Q: The target is the GGDEF domain-containing protein from Aliarcobacter, or possibly one domain of it. Target sequence: MDYFKKVNDNFGHQIGDEVLIESAQVLSKNIRNVDILGRWGGEEFLVICPETKIEDAIKVASHINAAIKLHKFTTYPNTVTISLGVATFSKHIKNVDDIILNADKALYQAKEEGRDKVIAFYE
The binder is a nanobody, numbered sequentially along its chain. Starting sequence: QVQLQESGGGLVQAGGSLRLSCKASGITFSNYEMTWYRQAPGKERELVALILFDGTIMTVDSVKGRFTISRDNVQNTVYLEMNNLKPEDTAVYYCNANLNGRGLDYWGQGTQVTVSS

Here is the predicted structure of the unmutated complex.
Amino acid sequence: MDYFKKVNDNFGHQIGDEVLIESAQVLSKNIRNVDILGRWGGEEFLVICPETKIEDAIKVASHINAAIKLHKFTTYPNTVTISLGVATFSKHIKNVDDIILNADKALYQAKEEGRDKVIAFYE
Amino acid sequence: QVQLQESGGGLVQAGGSLRLSCKASGITFSNYEMTWYRQAPGKERELVALILFDGTIMTVDSVKGRFTISRDNVQNTVYLEMNNLKPEDTAVYYCNANLNGRGLDYWGQGTQVTVSS
Repeated sequence: MDYFKKVNDNFGHQIGDEVLIESAQVLSKNIRNVDILGRWGGEEFLVICPETKIEDAIKVASHINAAIKLHKFTTYPNTVTISLGVATFSKHIKNVDDIILNADKALYQAKEEGRDKVIAFYE
Repeated sequence: QVQLQESGGGLVQAGGSLRLSCKASGITFSNYEMTWYRQAPGKERELVALILFDGTIMTVDSVKGRFTISRDNVQNTVYLEMNNLKPEDTAVYYCNANLNGRGLDYWGQGTQVTVSS
């Protein structure tokens, strides 16, 4: 979630919590039935795409990114955007924690490069 | 080297129609997400419609049913068909190309649309 601290600081935690709930609902509608959505932290989500190539994972991420920024939130008056980092298994990476670390690196890059974008981790 | 050139703007009476075009060069057009934004005087730039590289279309509610986005990957062009135009549609319309996965994006210079009552 981009700039979420500002949502809480400017509009309070109740509006911030409502933004998070609505964002999760939008994400759920924009992932496949086989995909798994989880809350990873206070303002971070994790989507697991089983048996999915990096190209198709980028498609899922692109749909989520577009859906969030077009979503009209109920109580929050401004546009919300989301930055996404995408990573996949490779034969050199066999640990779930390494995949999550790589996705987090790509997410950090998306935030550093202006937010509101999808970046995939490439080895 | 990468260029996006908008065209098709102009002055039109309320209820009229316009078709905006954005021709791209210097990119592999079929891989890019194409988006139309607009910015009215004194307002922030707002998203109007987008078309993903897989052909998926998303349109904001305020223009849904009136505006249609499409793309032609042979001509490297994205279109915005604007019907039943209203004075509140008056803005500079910008074309954006985004390569998801790489985080690359490019902007056109914009084309003015003015709708008079």
Everything here, structures and outcomes alike, is computed: a model's judgement of the interface decides each result, not an assay. Take the mutant with two changes, M58T in CDR2 and G101S in CDR3. Does it retain, exceed or fall short of the predicted binding of the parent sequence?

A: It falls far short, by prediction. In the parent sequence, M58 packs against the target's A66, A67 and L70, while G101 pairs backbone to backbone with the target's V118 and A120. With both changes made, the model no longer places either residue reliably. Threonine is smaller and more polar than methionine, so it probably suits that greasy patch less well, but the two changes came together and neither can be blamed alone.

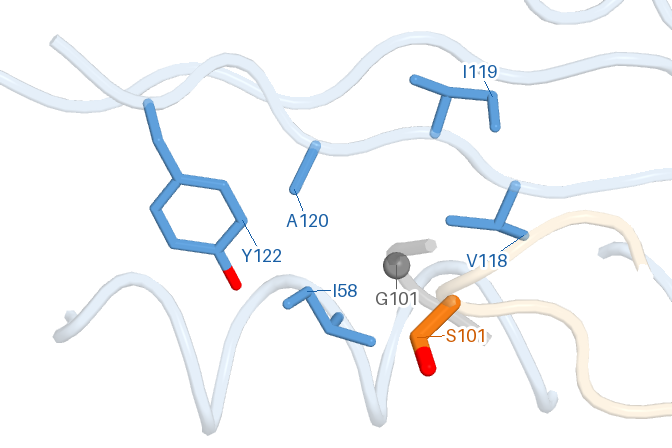
Close-up of G101S, with the old side chain in gray, the new one in orange and the target's I58, V118, I119, A120 and Y122 in blue. Each close-up shows one of several predicted models, with close polar atoms joined by dashes; the description keeps to bonds found in a majority of the models.

Q: Next, from the same parent sequence, L50I in CDR2 with G103S in CDR3. Do these changes strengthen how the binder holds onto the target?

A: No, the predicted binding gets much weaker. L50 packs on the target's A66 and L70, and the backbone of G103 hydrogen-bonds to the target's K117. Neither contact can be read with confidence in the mutant. Isoleucine is about as greasy as leucine, so lost hydrophobicity is an unlikely cause. The serine may be the costlier change, since it adds a side chain where glycine has none, but this pair can't settle that.

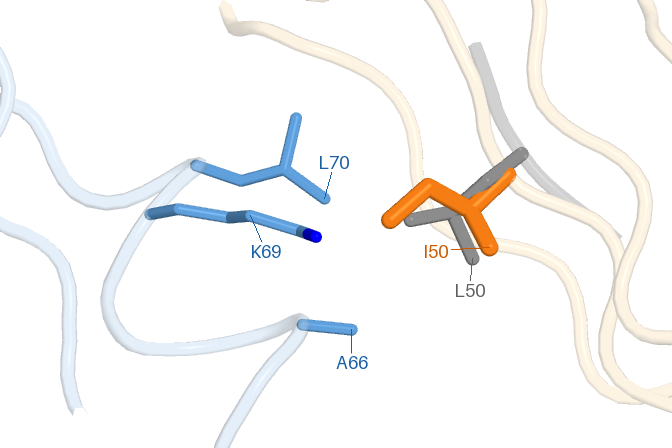
Close-up of L50I beside the target's A66, K69 and L70.

Q: Now two neighbors in CDR2, L52F and F53L, which in effect swap their side chains. Does this mutant bind the target more tightly than the parent sequence does?

A: Yes, more tightly, according to the model. L52 packs only on the target's H63; F52 reaches S62, H63 and A66. F53 packs on the target's K59, and L53 has no steady contact there. Nearby, the binder's E33 gives up its salt bridge with the target's K69 for a hydrogen bond to S62, Y37 gains a hydrogen bond to K69, M58 adds packing on H63, and L50 loses its packing on A66 and L70. A likely reason for the gain is that the larger aromatic ring covers more of the helix at position 52. Both changes carry forward.

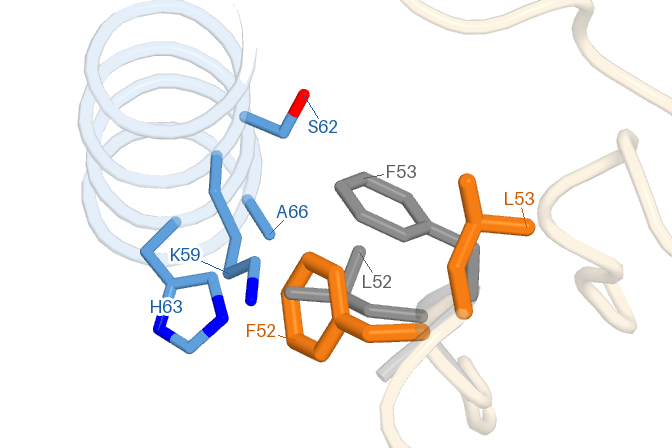
Close-up of L52F and F53L with the target's K59, S62, H63 and A66.

Q: With F52 and L53 in the parent sequence, a single change in CDR3: N100P. Does it retain, exceed or fall short of the parent's predicted binding?

A: It exceeds it. That is surprising from the contacts alone, because N100 hydrogen-bonds to the target's S62 and P100 makes only faint contact with I58 and S62. The contacts don't explain the gain. Proline is stiffer than asparagine, so a steadier loop is one possibility, though only a guess. P100 joins the parent sequence.

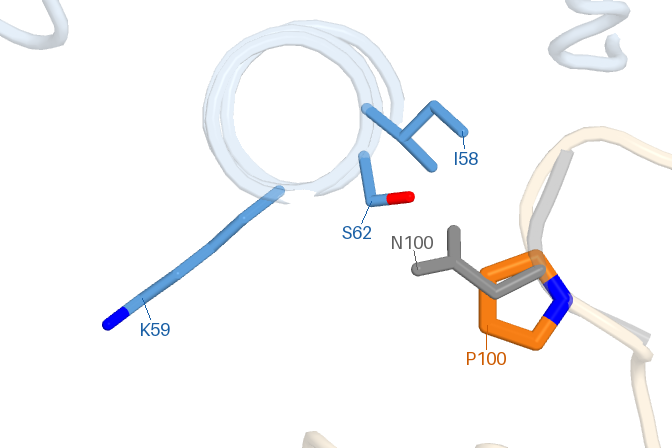
Close-up of N100P with the target's I58, K59 and S62.

Q: Staying in CDR3, G101Y together with G103L. Do they strengthen the binder's hold on the target?

A: No, the hold is predicted to be far weaker. In the current parent sequence, G101 pairs backbone to backbone with the target's A120, and the backbone of G103 hydrogen-bonds to K117. Neither new residue gets a trustworthy position. Both changes put a large side chain where there was none, and crowding against the target's strand is the likeliest trouble, with the two shares of it unresolved.

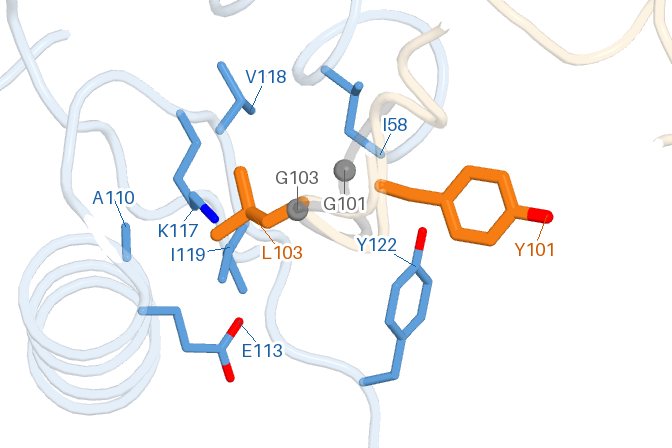
G101Y and G103L laid onto the earlier design's pose, near the target's I58, A110, E113, K117, V118, I119 and Y122.

Q: What if G101Y is paired with G103R instead? Does that mutant bind more tightly than the parent sequence?

A: No, much less tightly, in the model's estimate. The same two backbone hydrogen bonds, G101 to the target's A120 and G103 to K117, are again no longer seen with confidence. Arginine is long and positively charged, and K117 is positive too, so repulsion may add to the crowding. Y101 is present in both of these mutants, so they don't show what position 103 does by itself.

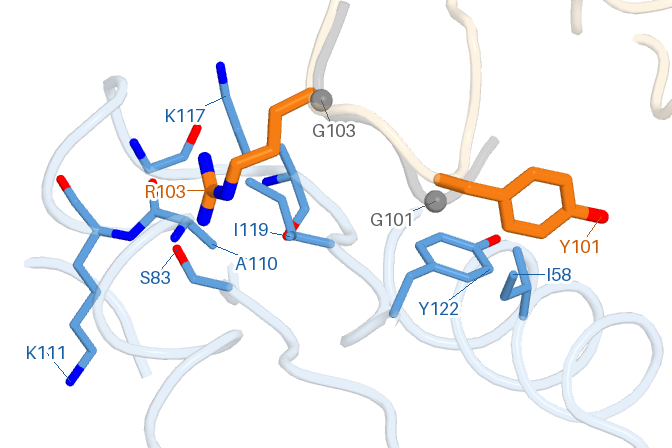
G101Y and G103R laid onto the earlier design's pose, near the target's I58, S83, A110, K111, R115, K117, I119 and Y122.

Q: Another CDR3 pair: G101P and R102N. Does this mutant retain, exceed or fall short of the parent's predicted binding?

A: It falls well short. G101 offers its backbone to the target's A120, and R102 packs on the target's Y122; both contacts become unreliable. Proline has no backbone N–H to give to a hydrogen bond, which may hurt at a position that works through its backbone. Asparagine is also much shorter than arginine, so the loss can't be pinned on one change.

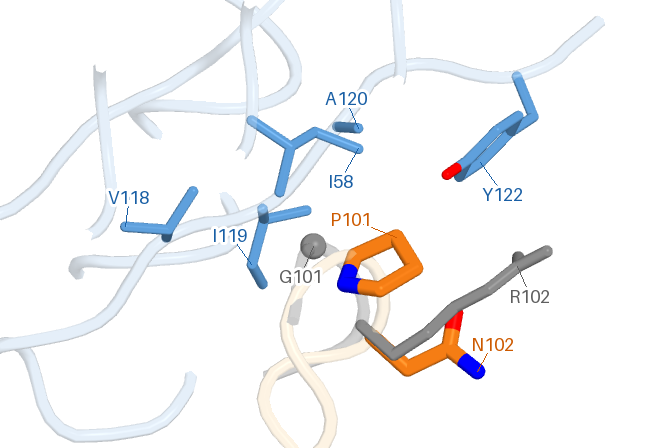
G101P and R102N laid onto the earlier design's pose, near the target's I58, V118, I119, A120 and Y122.

Q: Now one change in each of two loops: F52G in CDR2 and R102Y in CDR3. Do they strengthen the binder's grip?

A: No, the predicted grip is far weaker. F52 packs on the target's S62 and H63, while G52 holds nothing steadily, and E33's hydrogen bond to S62 disappears as well. Y102, by contrast, still packs on the target's Y122, as R102 does. The contacts therefore point toward the missing aromatic ring at 52 as the larger loss, though the changes weren't separated.

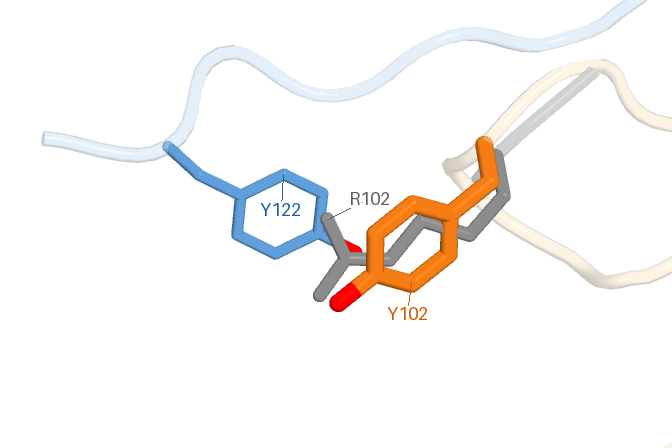
Close-up of R102Y beside the target's Y122.

Q: Take position 101 alone, with G101I. Does this mutant bind the target more tightly than the parent sequence?

A: No, it is predicted to bind far less tightly. Here nothing else changes, so the loss belongs to this position. G101's backbone pairing with the target's A120 is no longer placed with confidence. Isoleucine is bulky right beside the backbone, and the likely reading is that this spot has little room for a side chain.

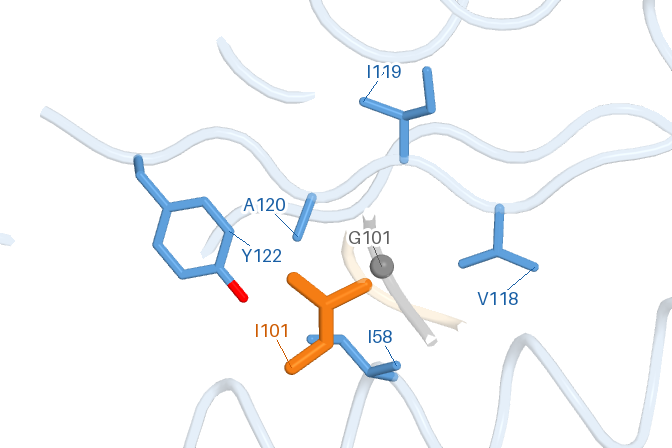
G101I laid onto the earlier design's pose, near the target's I58, V118, I119, A120 and Y122.

Q: And both glycines again, as G101H with G103W. Does the mutant retain, exceed or fall short of the parent's predicted binding?

A: It falls far short. The backbone links from G101 to the target's A120 and from G103 to K117 are both lost from confident view. Two aromatic rings bring plenty of surface, but size is probably the problem here. After G101I, the histidine alone could plausibly account for the loss, so tryptophan's own effect stays unknown.

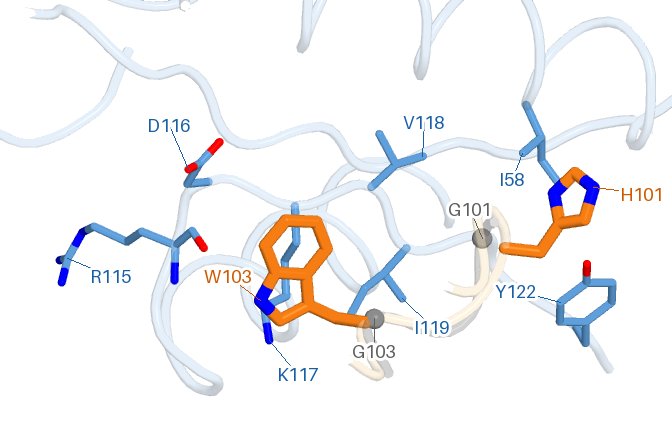
G101H and G103W laid onto the earlier design's pose, near the target's I58, R115, D116, K117, V118, I119 and Y122.

Q: Leave G101 in place and combine T56H in CDR2 with G103Y in CDR3. Do these changes strengthen the hold on the target?

A: No, the model expects a much weaker hold. T56 only grazes the target's H63, whereas the backbone of G103 hydrogen-bonds to K117. Neither replacement is placed with confidence. Since T56 contributes so little contact, the bulky tyrosine at 103 is the likelier culprit, but that remains an inference from a double change.

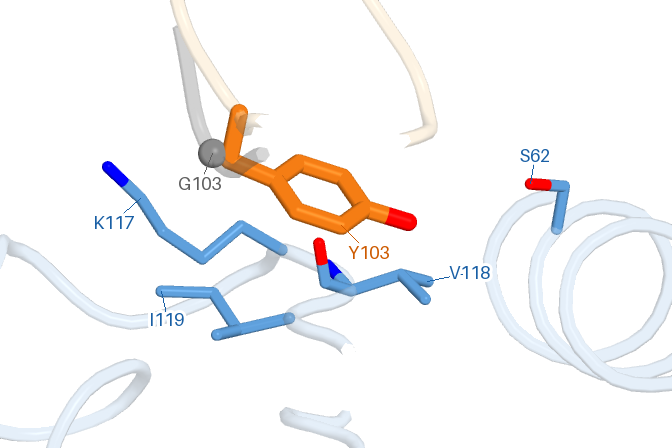
G103Y laid onto the earlier design's pose, near the target's S62, K117, V118 and I119.

Q: Back in CDR2, L50P with D54L. Does this mutant bind more tightly than the parent sequence?

A: No, less tightly by prediction, though the drop is smaller than in the other losing mutants so far. P50 makes faint contact with the target's A66 and L70, where L50 only brushes A66. The clearer difference is at 54: D54 packs on the target's K59 and forms a salt bridge with it, while L54 barely meets it. Leucine has no charge to pair with lysine, which probably accounts for part of the loss.

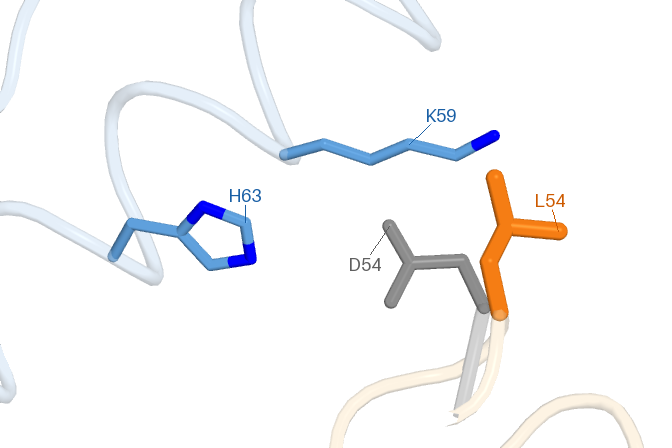
Close-up of D54L with the target's K59 and H63.

Q: Consider F52R with T59L, both in CDR2. Does the mutant retain, exceed or fall short of the parent's predicted binding?

A: It falls far short. F52 packs on the target's S62 and H63, and T59 lightly touches L70; neither new residue is confidently positioned. Arginine replaces an aromatic ring with a positive charge, close to the target's K59 and K69, and that is a plausible reason for the loss. T59L could also contribute.

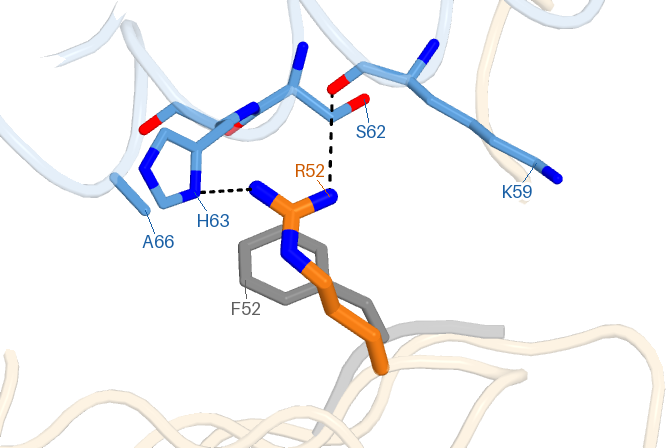
Close-up of F52R with the target's K59, S62, H63 and A66.

Q: A greasy replacement at the same position, then: F52I, with R102N in CDR3. Do these strengthen the binder's hold?

A: No, the predicted hold is much weaker. I52 still packs on the target's H63 but not on S62. N102 has only faint contacts with E113, V118, I119 and Y122, where R102 packs firmly on Y122. Some contacts are gained: L50 packs on A66, D54 hydrogen-bonds to H63 and T56 packs on H63. They evidently don't make up the difference, perhaps because both new side chains are smaller than those they replace.

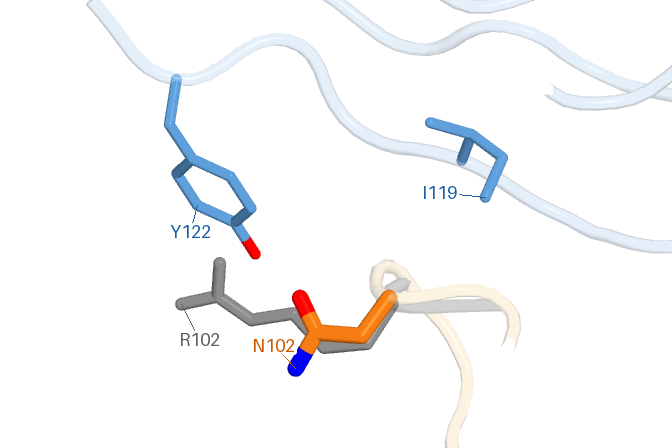
Close-up of R102N with the target's I119 and Y122.

Q: Two gentler changes in CDR2: L50V and D54E. Does this mutant bind the target more tightly than the parent sequence?

A: Yes, more tightly, in the model's view. V50 touches the target's A66 as faintly as L50 does. E54 gives up D54's packing and salt bridge with K59 and hydrogen-bonds to H63 instead. Elsewhere, the binder's E44 gains a hydrogen bond to the target's T79, F52 adds packing on A66, and T56 packs on H63. Glutamate keeps the acid but is one carbon longer, which may help it reach H63. The credit belongs to the pair, and both changes carry forward.

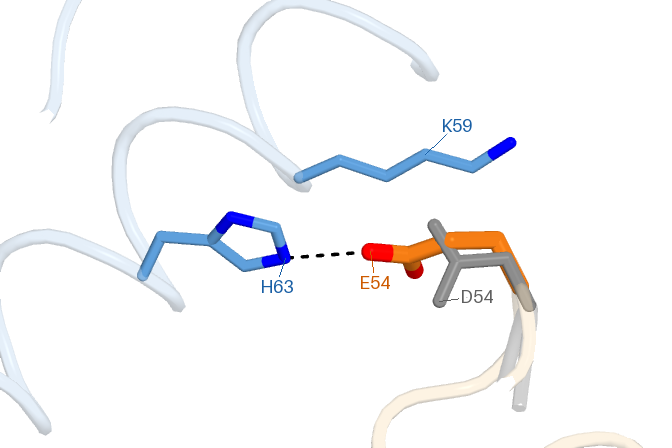
Close-up of D54E with the target's K59 and H63.

Q: From that parent sequence, M58F in CDR2 with G103I in CDR3. Does it retain, exceed or fall short of the predicted binding?

A: It falls far short. M58 packs on the target's H63, A66, A67 and L70, and the backbone of G103 hydrogen-bonds to K117. Both contacts become uncertain. Phenylalanine is greasy too, but more rigid than methionine, so it may fit this patch less easily; the branched isoleucine at 103 is an equally reasonable suspect.

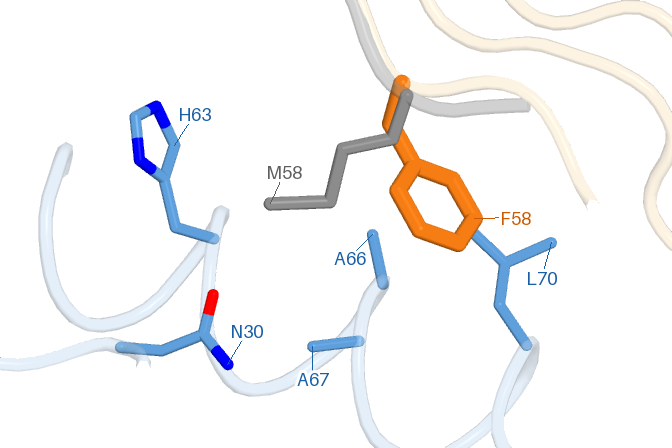
M58F laid onto the earlier design's pose, near the target's N30, H63, A66, A67 and L70.

Q: Which design stands as the best, then?

A: The one carrying L50V, L52F, F53L, D54E and N100P. It is predicted to be far better than the starting design, with moderate confidence in its modelled interface. Final sequence: QVQLQESGGGLVQAGGSLRLSCKASGITFSNYEMTWYRQAPGKERELVAVIFLEGTIMTVDSVKGRFTISRDNVQNTVYLEMNNLKPEDTAVYYCNANLPGRGLDYWGQGTQVTVSS

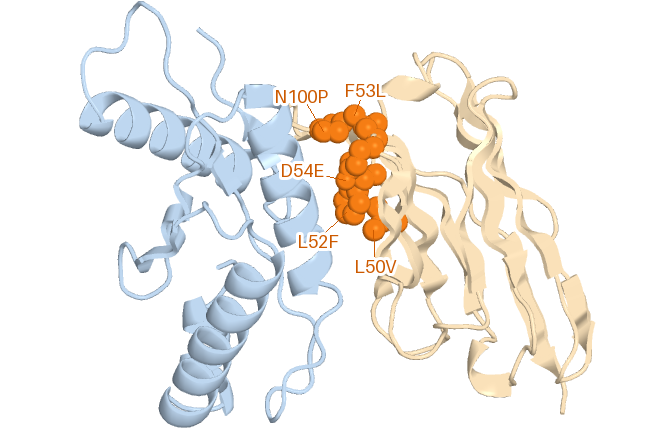
The whole final complex, with the target in pale blue, the binder in pale orange and the side chains that differ from the start as orange spheres.

Q: What does this target want from a binder?

A: The predictions favor two cooperating surfaces. CDR2 covers the target's helix around S62, H63 and A66 and the adjoining L70. Position 52 there favors a large aromatic: phenylalanine came in with a gain, and glycine, arginine and isoleucine all went with large losses, though always alongside another change. M58 suits the greasy patch, and threonine and phenylalanine both did badly there, again in company. At 54 an acid looks best, near the target's K59 and H63, with glutamate favored over aspartate only as part of a pair.

CDR3 lies along the target's strand, and there the backbone matters most. G101 should stay glycine: isoleucine alone is predicted to cost a great deal, and every other replacement tried sits in a losing mutant. G103 probably should too, though it was never tested alone. R102 packs on the target's Y122 and is best kept, since asparagine and tyrosine appear only in losing pairs. P100 is favored on its own evidence, even without strong contacts. Above all, avoid side chains at the two glycines, and avoid giving up the ring at 52 or the acid at 54.